Swapping antibody residues against a winged helix-turn-helix domain

The surface covered by this binder ran along the target's beta strands, around the loop that joins them, and onto a neighbouring helix and a loop beside it. It mixed small hydrophobic side chains and exposed backbone with several arginines and lysines. The target was a winged helix-turn-helix domain-containing protein from Bacillota, possibly just one domain of it, and the binder was an antibody Fv. Nothing was tested at the bench: all structures and effects on binding are a model's predictions.

Target sequence: MKFAIRDEMIHLPLKQFELVFELAKHPEQIFSREQLIEKIWGMDYDGFDRTVDVHIKRIRENLGHLPGFKVVTVRGLGYKVEVE

Starting Fv: VH: EVQLQQSGPELVKPGASVKISCKASGYTFTKYAMNWVKQSPEKSLEWIGEMIPLVGKVTYNQNFKAKATLTVDQSSSTAYMQLKSLTSEDSAVYYCARLELYSTEDDDYGMDVWGTGTTVTVSS VL: DIQMTQSPASLSASVGATVTITCRTSENIDNELAWYQQRQGKSPQLLVYAASKLADGVPSRFSGSGSGTQYSLKINSLQSEDVARYYCQHTFSRPITFGGGTQLEIK

Structure prediction before any mutation:
Amino acid sequence: MKFAIRDEMIHLPLKQFELVFELAKHPEQIFSREQLIEKIWGMDYDGFDRTVDVHIKRIRENLGHLPGFKVVTVRGLGYKVEVE
Amino acid sequence: EVQLQQSGPELVKPGASVKISCKASGYTFTKYAMNWVKQSPEKSLEWIGEMIPLVGKVTYNQNFKAKATLTVDQSSSTAYMQLKSLTSEDSAVYYCARLELYSTEDDDYGMDVWGTGTTVTVSS
Amino acid sequence: DIQMTQSPASLSASVGATVTITCRTSENIDNELAWYQQRQGKSPQLLVYAASKLADGVPSRFSGSGSGTQYSLKINSLQSEDVARYYCQHTFSRPITFGGGTQLEIK
Repeated sequence: MKFAIRDEMIHLPLKQFELVFELAKHPEQIFSREQLIEKIWGMDYDGFDRTVDVHIKRIRENLGHLPGFKVVTVRGLGYKVEVE
Repeated sequence: EVQLQQSGPELVKPGASVKISCKASGYTFTKYAMNWVKQSPEKSLEWIGEMIPLVGKVTYNQNFKAKATLTVDQSSSTAYMQLKSLTSEDSAVYYCARLELYSTEDDDYGMDVWGTGTTVTVSS
Repeated sequence: DIQMTQSPASLSASVGATVTITCRTSENIDNELAWYQQRQGKSPQLLVYAASKLADGVPSRFSGSGSGTQYSLKINSLQSEDVARYYCQHTFSRPITFGGGTQLEIK
């Protein structure tokens, strides 16, 4: 999946793209792991407990250090993106 | 300078309650979770629970759900722990300790600042 | 709950020695492990986080290592001020749990 952030071309696997896109719809909004599982993997998902965490780790590895765009862990609450 | 200042020592009778305060200074209170830890006379450490002041969320260790209540006053940057129905087994030093809430890396930061400790002694 | 087995329970070594404290976990904690030093009568202080990263102001003679279920704290060139109790801790899941502690003394 190819797309642009801050004029940088980025390639992510589909699930990682869907996750970043969902977070980016509402910058600064904290999405719980449960909310993200339901939206990206569906309401019947019964898989690995840390699925979101693994995908966030891979997203951070693939995005690197983009100026003005950060995927933020909010410990105990979930994830958000910050955009400057 | 970042500080967590705890209330002073408590000497109490069995069955009583105490409320321990932990006043934060030198940092943005809502950027951290506040944790509470019990240190027994035998020096073992037990995590009691975590308060996230940003949203008021509390997570308890199952072993302390009936014993402890965690609250916060955001306007004074102060966290509180109330312990109820005290017995001699509750005699311990109690610490507050902060844990960073936000991270842009995969790393976990640990509890980087601890309070001064509050000794609770329950008379037999 | 994740069990944290710390060894040894006590340790005595000479000034200048290298000592190692180990922490074994009951399941993989993905390097979400911290080490604390507690001097007599004082609060714990963070030494190491994320298994291997030194906290600010910690002397470089301290180092953390390990992965999965096996972690170590190493103190090179032991000094008299290193007399303390040491704890490992995970933050991988809730409840957070601590190792039983290691008391370090100078011979």

H: and L: mark the antibody's heavy and light chains, and residues without a prefix belong to the target. Numbering is sequential along each chain, with no antibody scheme applied. At the start, CDR-H3 lay along the strand from Lys70 to Arg75 and reached Lys57 and Arg60 on the helix. CDR-H2 covered Gly76 and Leu77, and the light chain met Arg50. Each variant was built on the best design so far and compared with it.

Variant 1. Swapping H: leucine 99 to valine, in CDR-H3, came out ahead in the prediction, and the valine was kept. Both side chains packed against Arg75, so the differences lay nearby. H:Glu50 gained a salt bridge to Arg75, H:Asp108 stopped packing against that arginine, and H:Asp106 no longer sat close to the like charge of Glu61. The shorter, beta-branched residue may have let the loop settle more comfortably.

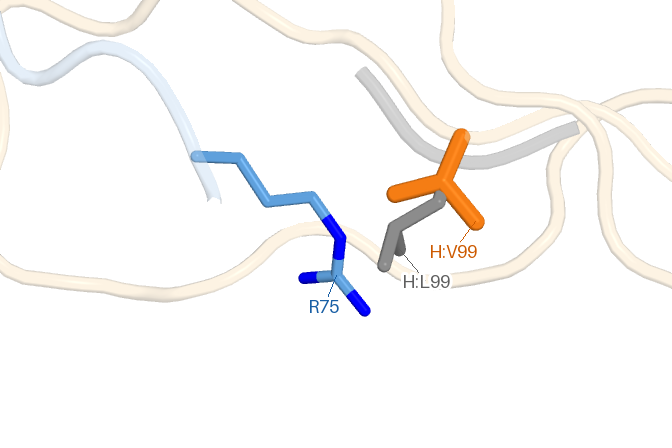
H: leucine 99 to valine beside Arg75, with the old side chain in gray, the new one in orange and the target in blue. Here and below, any dashes link polar atoms that lie close in one sampled model; the text goes by what most predictions agree on, which may be fewer bonds.

Variant 2. With H: tyrosine 102 to tryptophan, the design fell far behind in the prediction. The tyrosine, also in CDR-H3, had rested on Val72, Val74 and Lys80, where a flat ring suits the valines and the aliphatic stem of the lysine. With tryptophan, the model could not place the antibody reliably. The larger ring probably did not fit this patch, and tyrosine stayed.

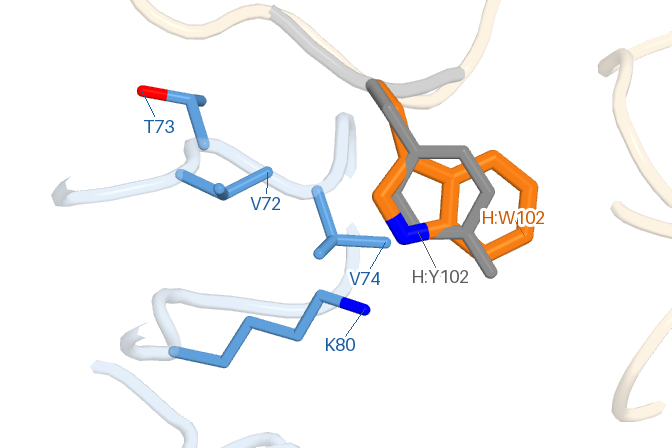
H: tyrosine 102 to tryptophan, shown with Val72, Thr73, Val74 and Lys80.

Variant 3. Next door, H: leucine 101 to proline came out far behind as well. Leucine had packed against Val74 and Arg75 while its backbone hydrogen-bonded to the backbone of Arg75. No dependable binding geometry emerged for the variant. Proline lacks an amide hydrogen, restricts the backbone and has less reach than leucine, so it could have spoiled both the pairing and the packing.

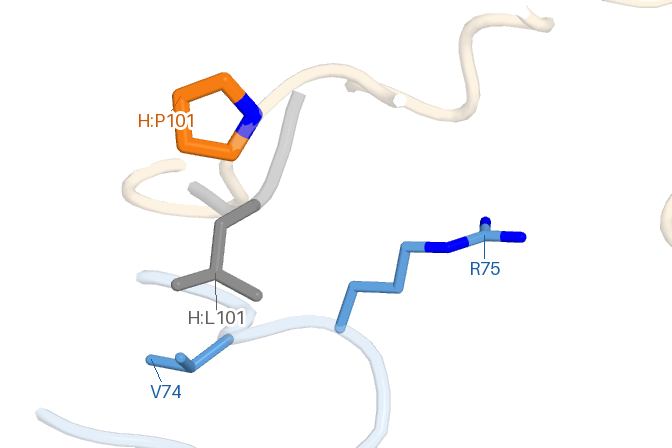
H: leucine 101 to proline near Val74 and Arg75, with the variant overlaid on the earlier design's pose.

Variant 4. Two swaps came together, H: glutamate 105 to aspartate in CDR-H3 and L: phenylalanine 92 to tyrosine in CDR-L3. The pair came out ahead in the prediction, and both were carried forward. H:Asp105 kept the hydrogen bond that the glutamate's backbone had made to Arg60. L:Tyr92 packed on Arg50 as the phenylalanine had, and also restored a backbone hydrogen bond to it that the starting design had shown. That bond did not involve the new hydroxyl, and neither swap can be credited alone.

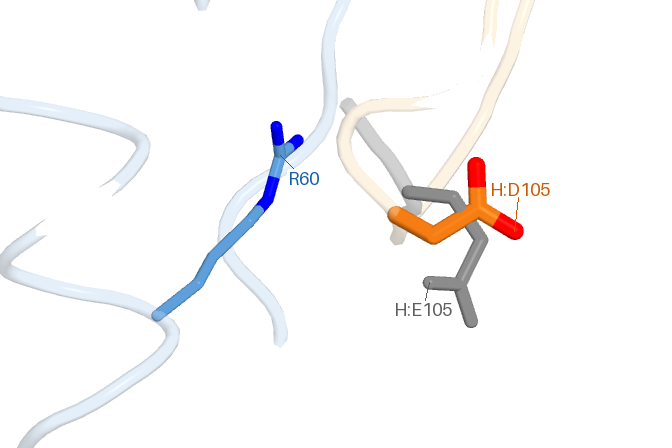
H: glutamate 105 to aspartate next to Arg60.

Variant 5. Trimming H: threonine 104 to alanine put the design behind. The backbone hydrogen bond from this CDR-H3 position to Arg60 survived, but the packing against Lys70 disappeared. Alanine was presumably too short to reach the lysine, which suggests that the threonine side chain made a useful contact of its own.

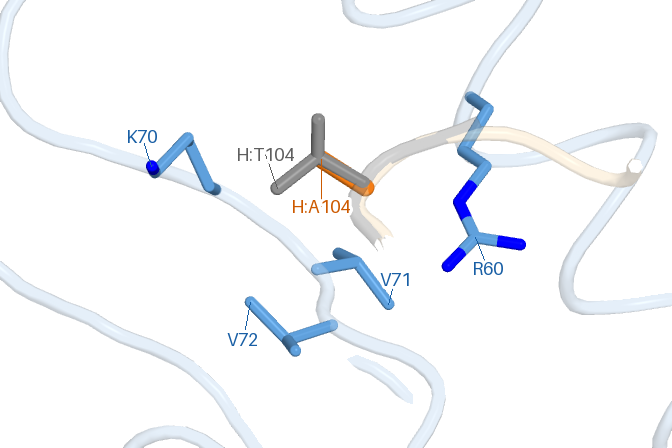
H: threonine 104 to alanine, shown with Arg60, Lys70, Val71 and Val72.

Variant 6. This one combined H: valine 99 back to leucine with H: serine 103 to asparagine, and the prediction placed it far behind. The leucine held no stable contact with the target, whereas valine had packed on Arg75. Asparagine kept the serine's backbone hydrogen bonds to Arg60 and Thr73. Leucine had already trailed valine, so it may account for part of the drop. The asparagine might have crowded the strand, but the contacts did not show that.

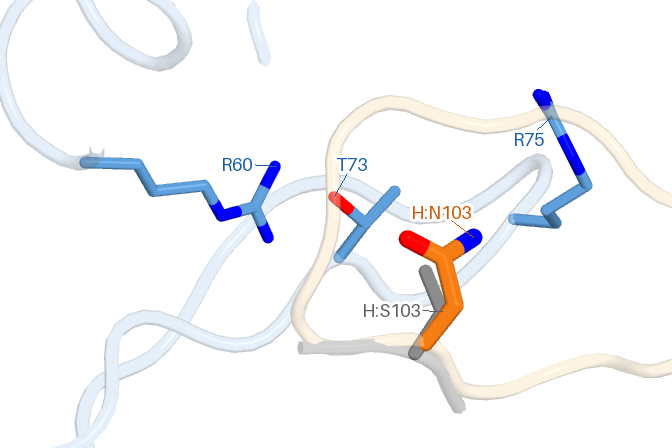
H: serine 103 to asparagine among Arg60, Thr73 and Arg75.

Variant 7. Changing H: valine 99 to isoleucine left the prediction about level, so valine remained. Isoleucine packed against Arg75 just as valine had. It is the same size as leucine but branches at the beta carbon like valine, which suggests that shape mattered more than volume here.

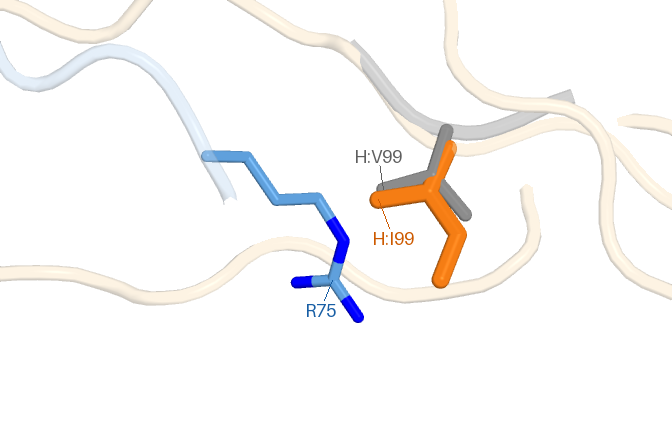
H: valine 99 to isoleucine beside Arg75.

Variant 8. Pairing H: isoleucine 52 to valine with L: tyrosine 92 back to phenylalanine came out behind. In CDR-H2, isoleucine had covered both Gly76 and Leu77, while valine reached only Leu77, which H:Lys57 now also leaned on. L:Phe92 kept the packing and the backbone hydrogen bond to Arg50, showing that this bond did not need tyrosine. Poorer cover of Gly76 is a plausible cause, though the swaps were not separated.

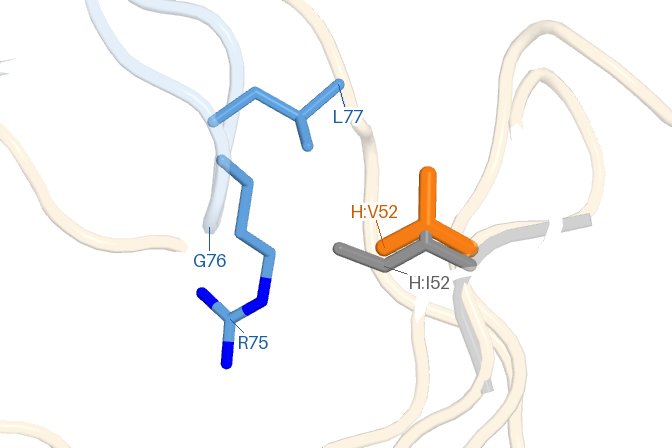
H: isoleucine 52 to valine, shown with Arg75, Gly76 and Leu77.

Variant 9. The swap of H: aspartate 105 to tyrosine also finished behind in the prediction. The backbone hydrogen bond to Arg60 was lost, and the tyrosine only grazed Arg60 and Thr73. Both acidic residues had supported that bond. A negative charge may suit this basic part of the target, or the bulky ring may have shifted the loop.

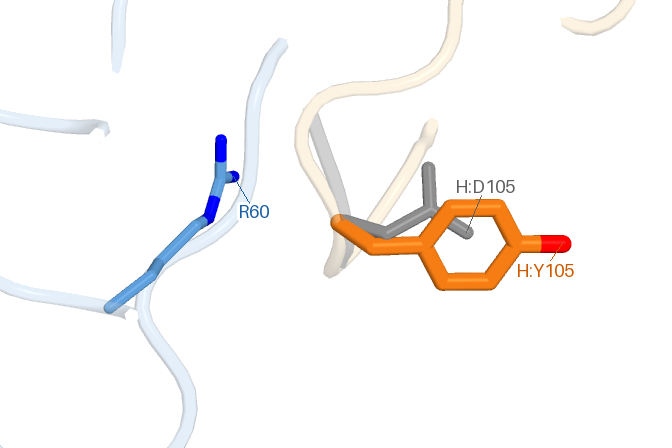
H: aspartate 105 to tyrosine next to Arg60.

Variant 10. Taking H: leucine 101 to serine left the design far behind. Serine preserved the backbone pairing with Arg75 but lost the packing on Val74 and Arg75, and H:Ile52 came off Gly76. The backbone bond alone was evidently not enough. The position seemed to need a sizeable hydrophobic side chain, which may also have helped seat CDR-H2.

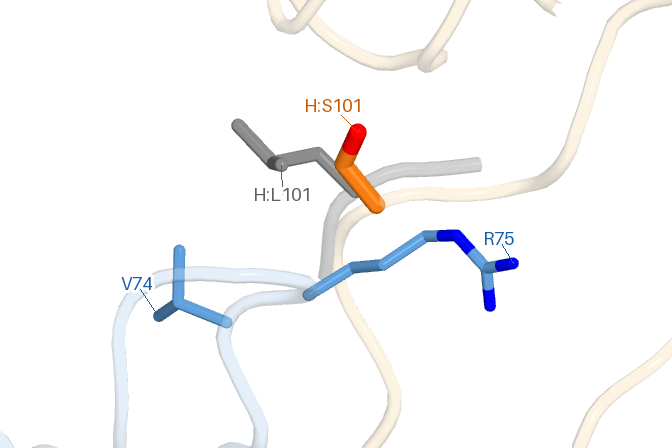
H: leucine 101 to serine near Val74 and Arg75.

Variant 11. Here H: isoleucine 52 to aspartate went in with L: tyrosine 92 to serine, and the result came out far behind. The model settled on no trustworthy arrangement of the complex. Aspartate would put a charge against the nonpolar Gly76 and Leu77 patch, and serine would remove the ring that lay on Arg50. Either or both could have been responsible.

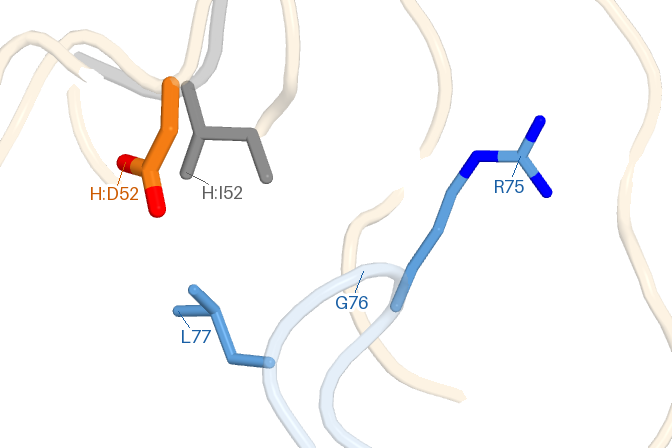
H: isoleucine 52 to aspartate near Arg75, Gly76 and Leu77, with the variant overlaid on the earlier design's pose.

Variant 12. On its own, H: isoleucine 52 to tryptophan dropped far behind in the prediction. Where isoleucine had fitted against Gly76 and Leu77, the tryptophan variant could not be positioned with any certainty. Glycine lets a partner approach closely, and a large rigid ring probably had no room there. Together with the valine and aspartate variants, this pointed to a medium-sized aliphatic residue.

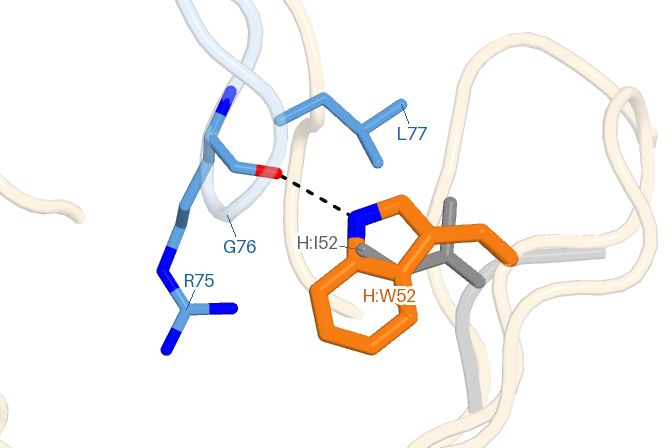
H: isoleucine 52 to tryptophan, shown with Arg75, Gly76 and Leu77.

Variant 13. Replacing an acid in CDR-H3, H: aspartate 108 to serine, came out ahead and gave the new best design so far. The aspartate's salt bridge to Arg75 went, and serine only brushed the arginine. H:Glu50 also lost its salt bridge there, H:Val99 its packing, and H:Ser103 its backbone bond to Arg60. In exchange, the backbone of H:Glu100 hydrogen-bonded to Arg75 and H:Tyr109 packed against it. The arginine may have found a better seat, or a very acidic loop may have benefited from one less charge. The contacts alone did not explain the gain.

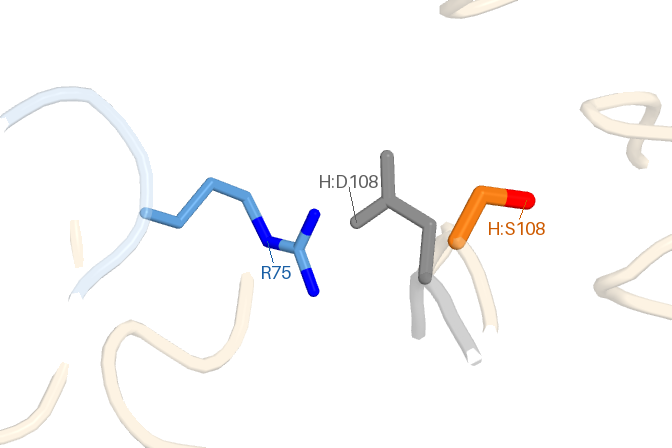
H: aspartate 108 to serine beside Arg75.

Variant 14. Reversing a charge with H: glutamate 100 to arginine made little difference to the prediction, and glutamate was retained. The backbone hydrogen bond from this position to Arg75 gave way to a glancing contact, and H:Tyr109 let go too. Arg75 instead regained its packing with H:Val99 and its salt bridge with H:Glu50, which also packed against it. It seemed to have alternative sets of partners that could compensate for each other.

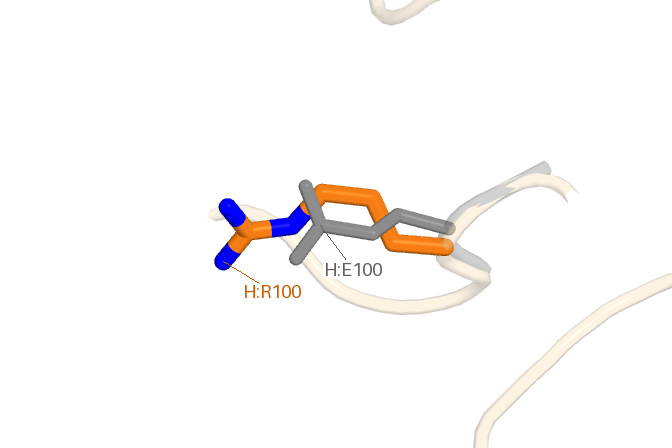
H: glutamate 100 to arginine, with no target residue near enough to be drawn.

Variant 15. In CDR-L1, L: glutamate 32 to phenylalanine came out behind. The glutamate had formed a salt bridge with Arg50, which the phenylalanine hardly reached. Arg75 again traded H:Glu100 and H:Tyr109 for H:Glu50 and H:Val99. A similar trade had accompanied a level result in the previous variant, so the missing salt bridge was the likelier cause.

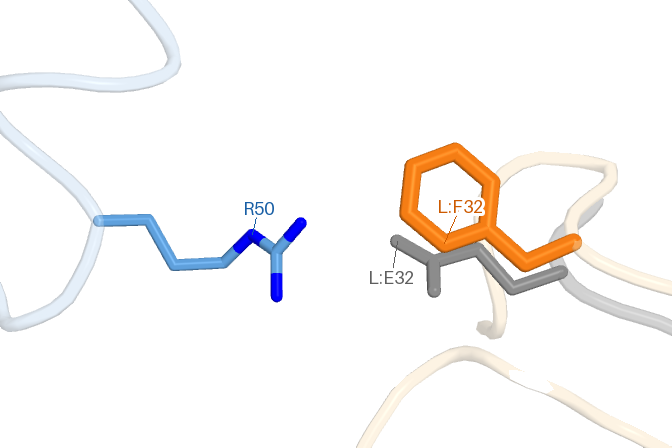
L: glutamate 32 to phenylalanine next to Arg50.

Variant 16. The prediction put H: leucine 101 to glutamate far behind, and offered no convincing placement of the antibody. An acid beside Arg75 might look attractive, but leucine had lain against Val74 as well as the arginine. Burying a carboxylate there would be costly. Like proline and serine, glutamate probably could not supply leucine's hydrophobic packing.

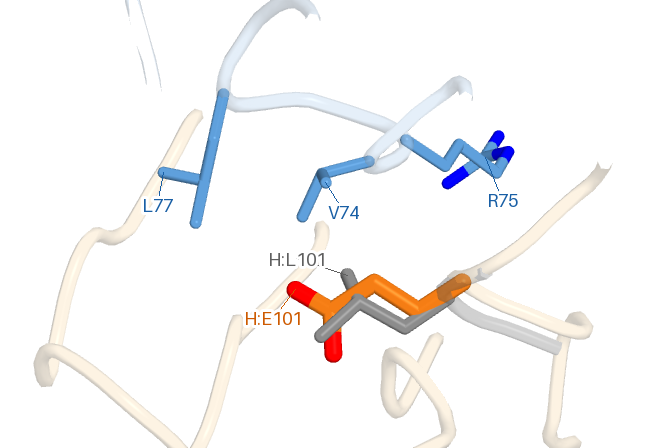
H: leucine 101 to glutamate, shown with Val74, Arg75 and Leu77.

Variant 17. Combining H: tyrosine 102 to tryptophan with H: serine 103 to threonine came out far behind in the prediction. Threonine kept the backbone pairing with Thr73. Tryptophan packed only on Val72, giving up the tyrosine's contacts with Val74 and Lys80. It had already fared poorly alone and was the likelier cause, leaving the effect of threonine unresolved.

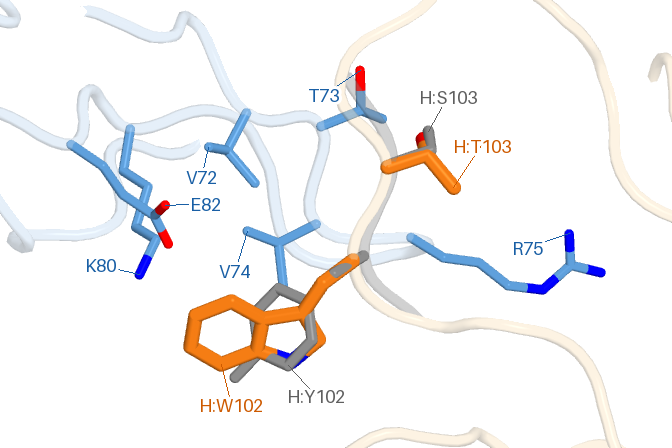
H: tyrosine 102 to tryptophan and H: serine 103 to threonine, shown with Val72, Thr73, Val74, Arg75, Lys80 and Glu82.

The best design overall was variant 13, which carried H:Val99, H:Asp105, H:Ser108 and L:Tyr92. It came out far ahead of the starting Fv in the prediction, and its interface was modelled with confidence.

Final Fv: VH: EVQLQQSGPELVKPGASVKISCKASGYTFTKYAMNWVKQSPEKSLEWIGEMIPLVGKVTYNQNFKAKATLTVDQSSSTAYMQLKSLTSEDSAVYYCARVELYSTDDDSYGMDVWGTGTTVTVSS VL: DIQMTQSPASLSASVGATVTITCRTSENIDNELAWYQQRQGKSPQLLVYAASKLADGVPSRFSGSGSGTQYSLKINSLQSEDVARYYCQHTYSRPITFGGGTQLEIK

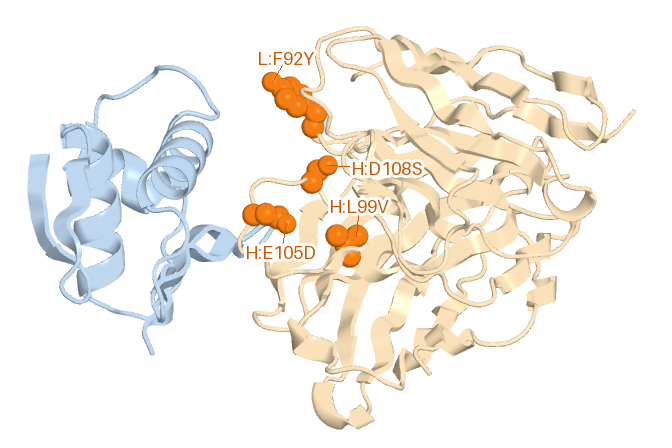
The whole final complex, with the target in pale blue, the binder in pale orange and the side chains that differ from the start as orange spheres.

For this target, the predictions favor a CDR-H3 that pairs its backbone with Thr73 and Arg75 and covers the adjacent valines with closely fitting side chains. That means leucine at H:101 against Val74 and Arg75, and tyrosine at H:102 across Val72, Val74 and Lys80. Isoleucine at H:52 completes the nonpolar cover over Gly76 and Leu77. Threonine at H:104 reaches Lys70, a beta-branched residue suits H:99, and serine remains the best-supported choice at H:103.

Charge is favored selectively. The modelled interface keeps an acid at L:32 for Arg50, with an aromatic ring at L:92 beside it, and acids at H:105 and H:106 near Arg60, although H:106 was never varied. Arg75 does not appear to need a salt bridge, since serine was preferred to aspartate at H:108. The predictions argue against proline, serine or glutamate at H:101, tryptophan at H:52 or H:102, and aromatic replacements for the acids at H:105 and L:32.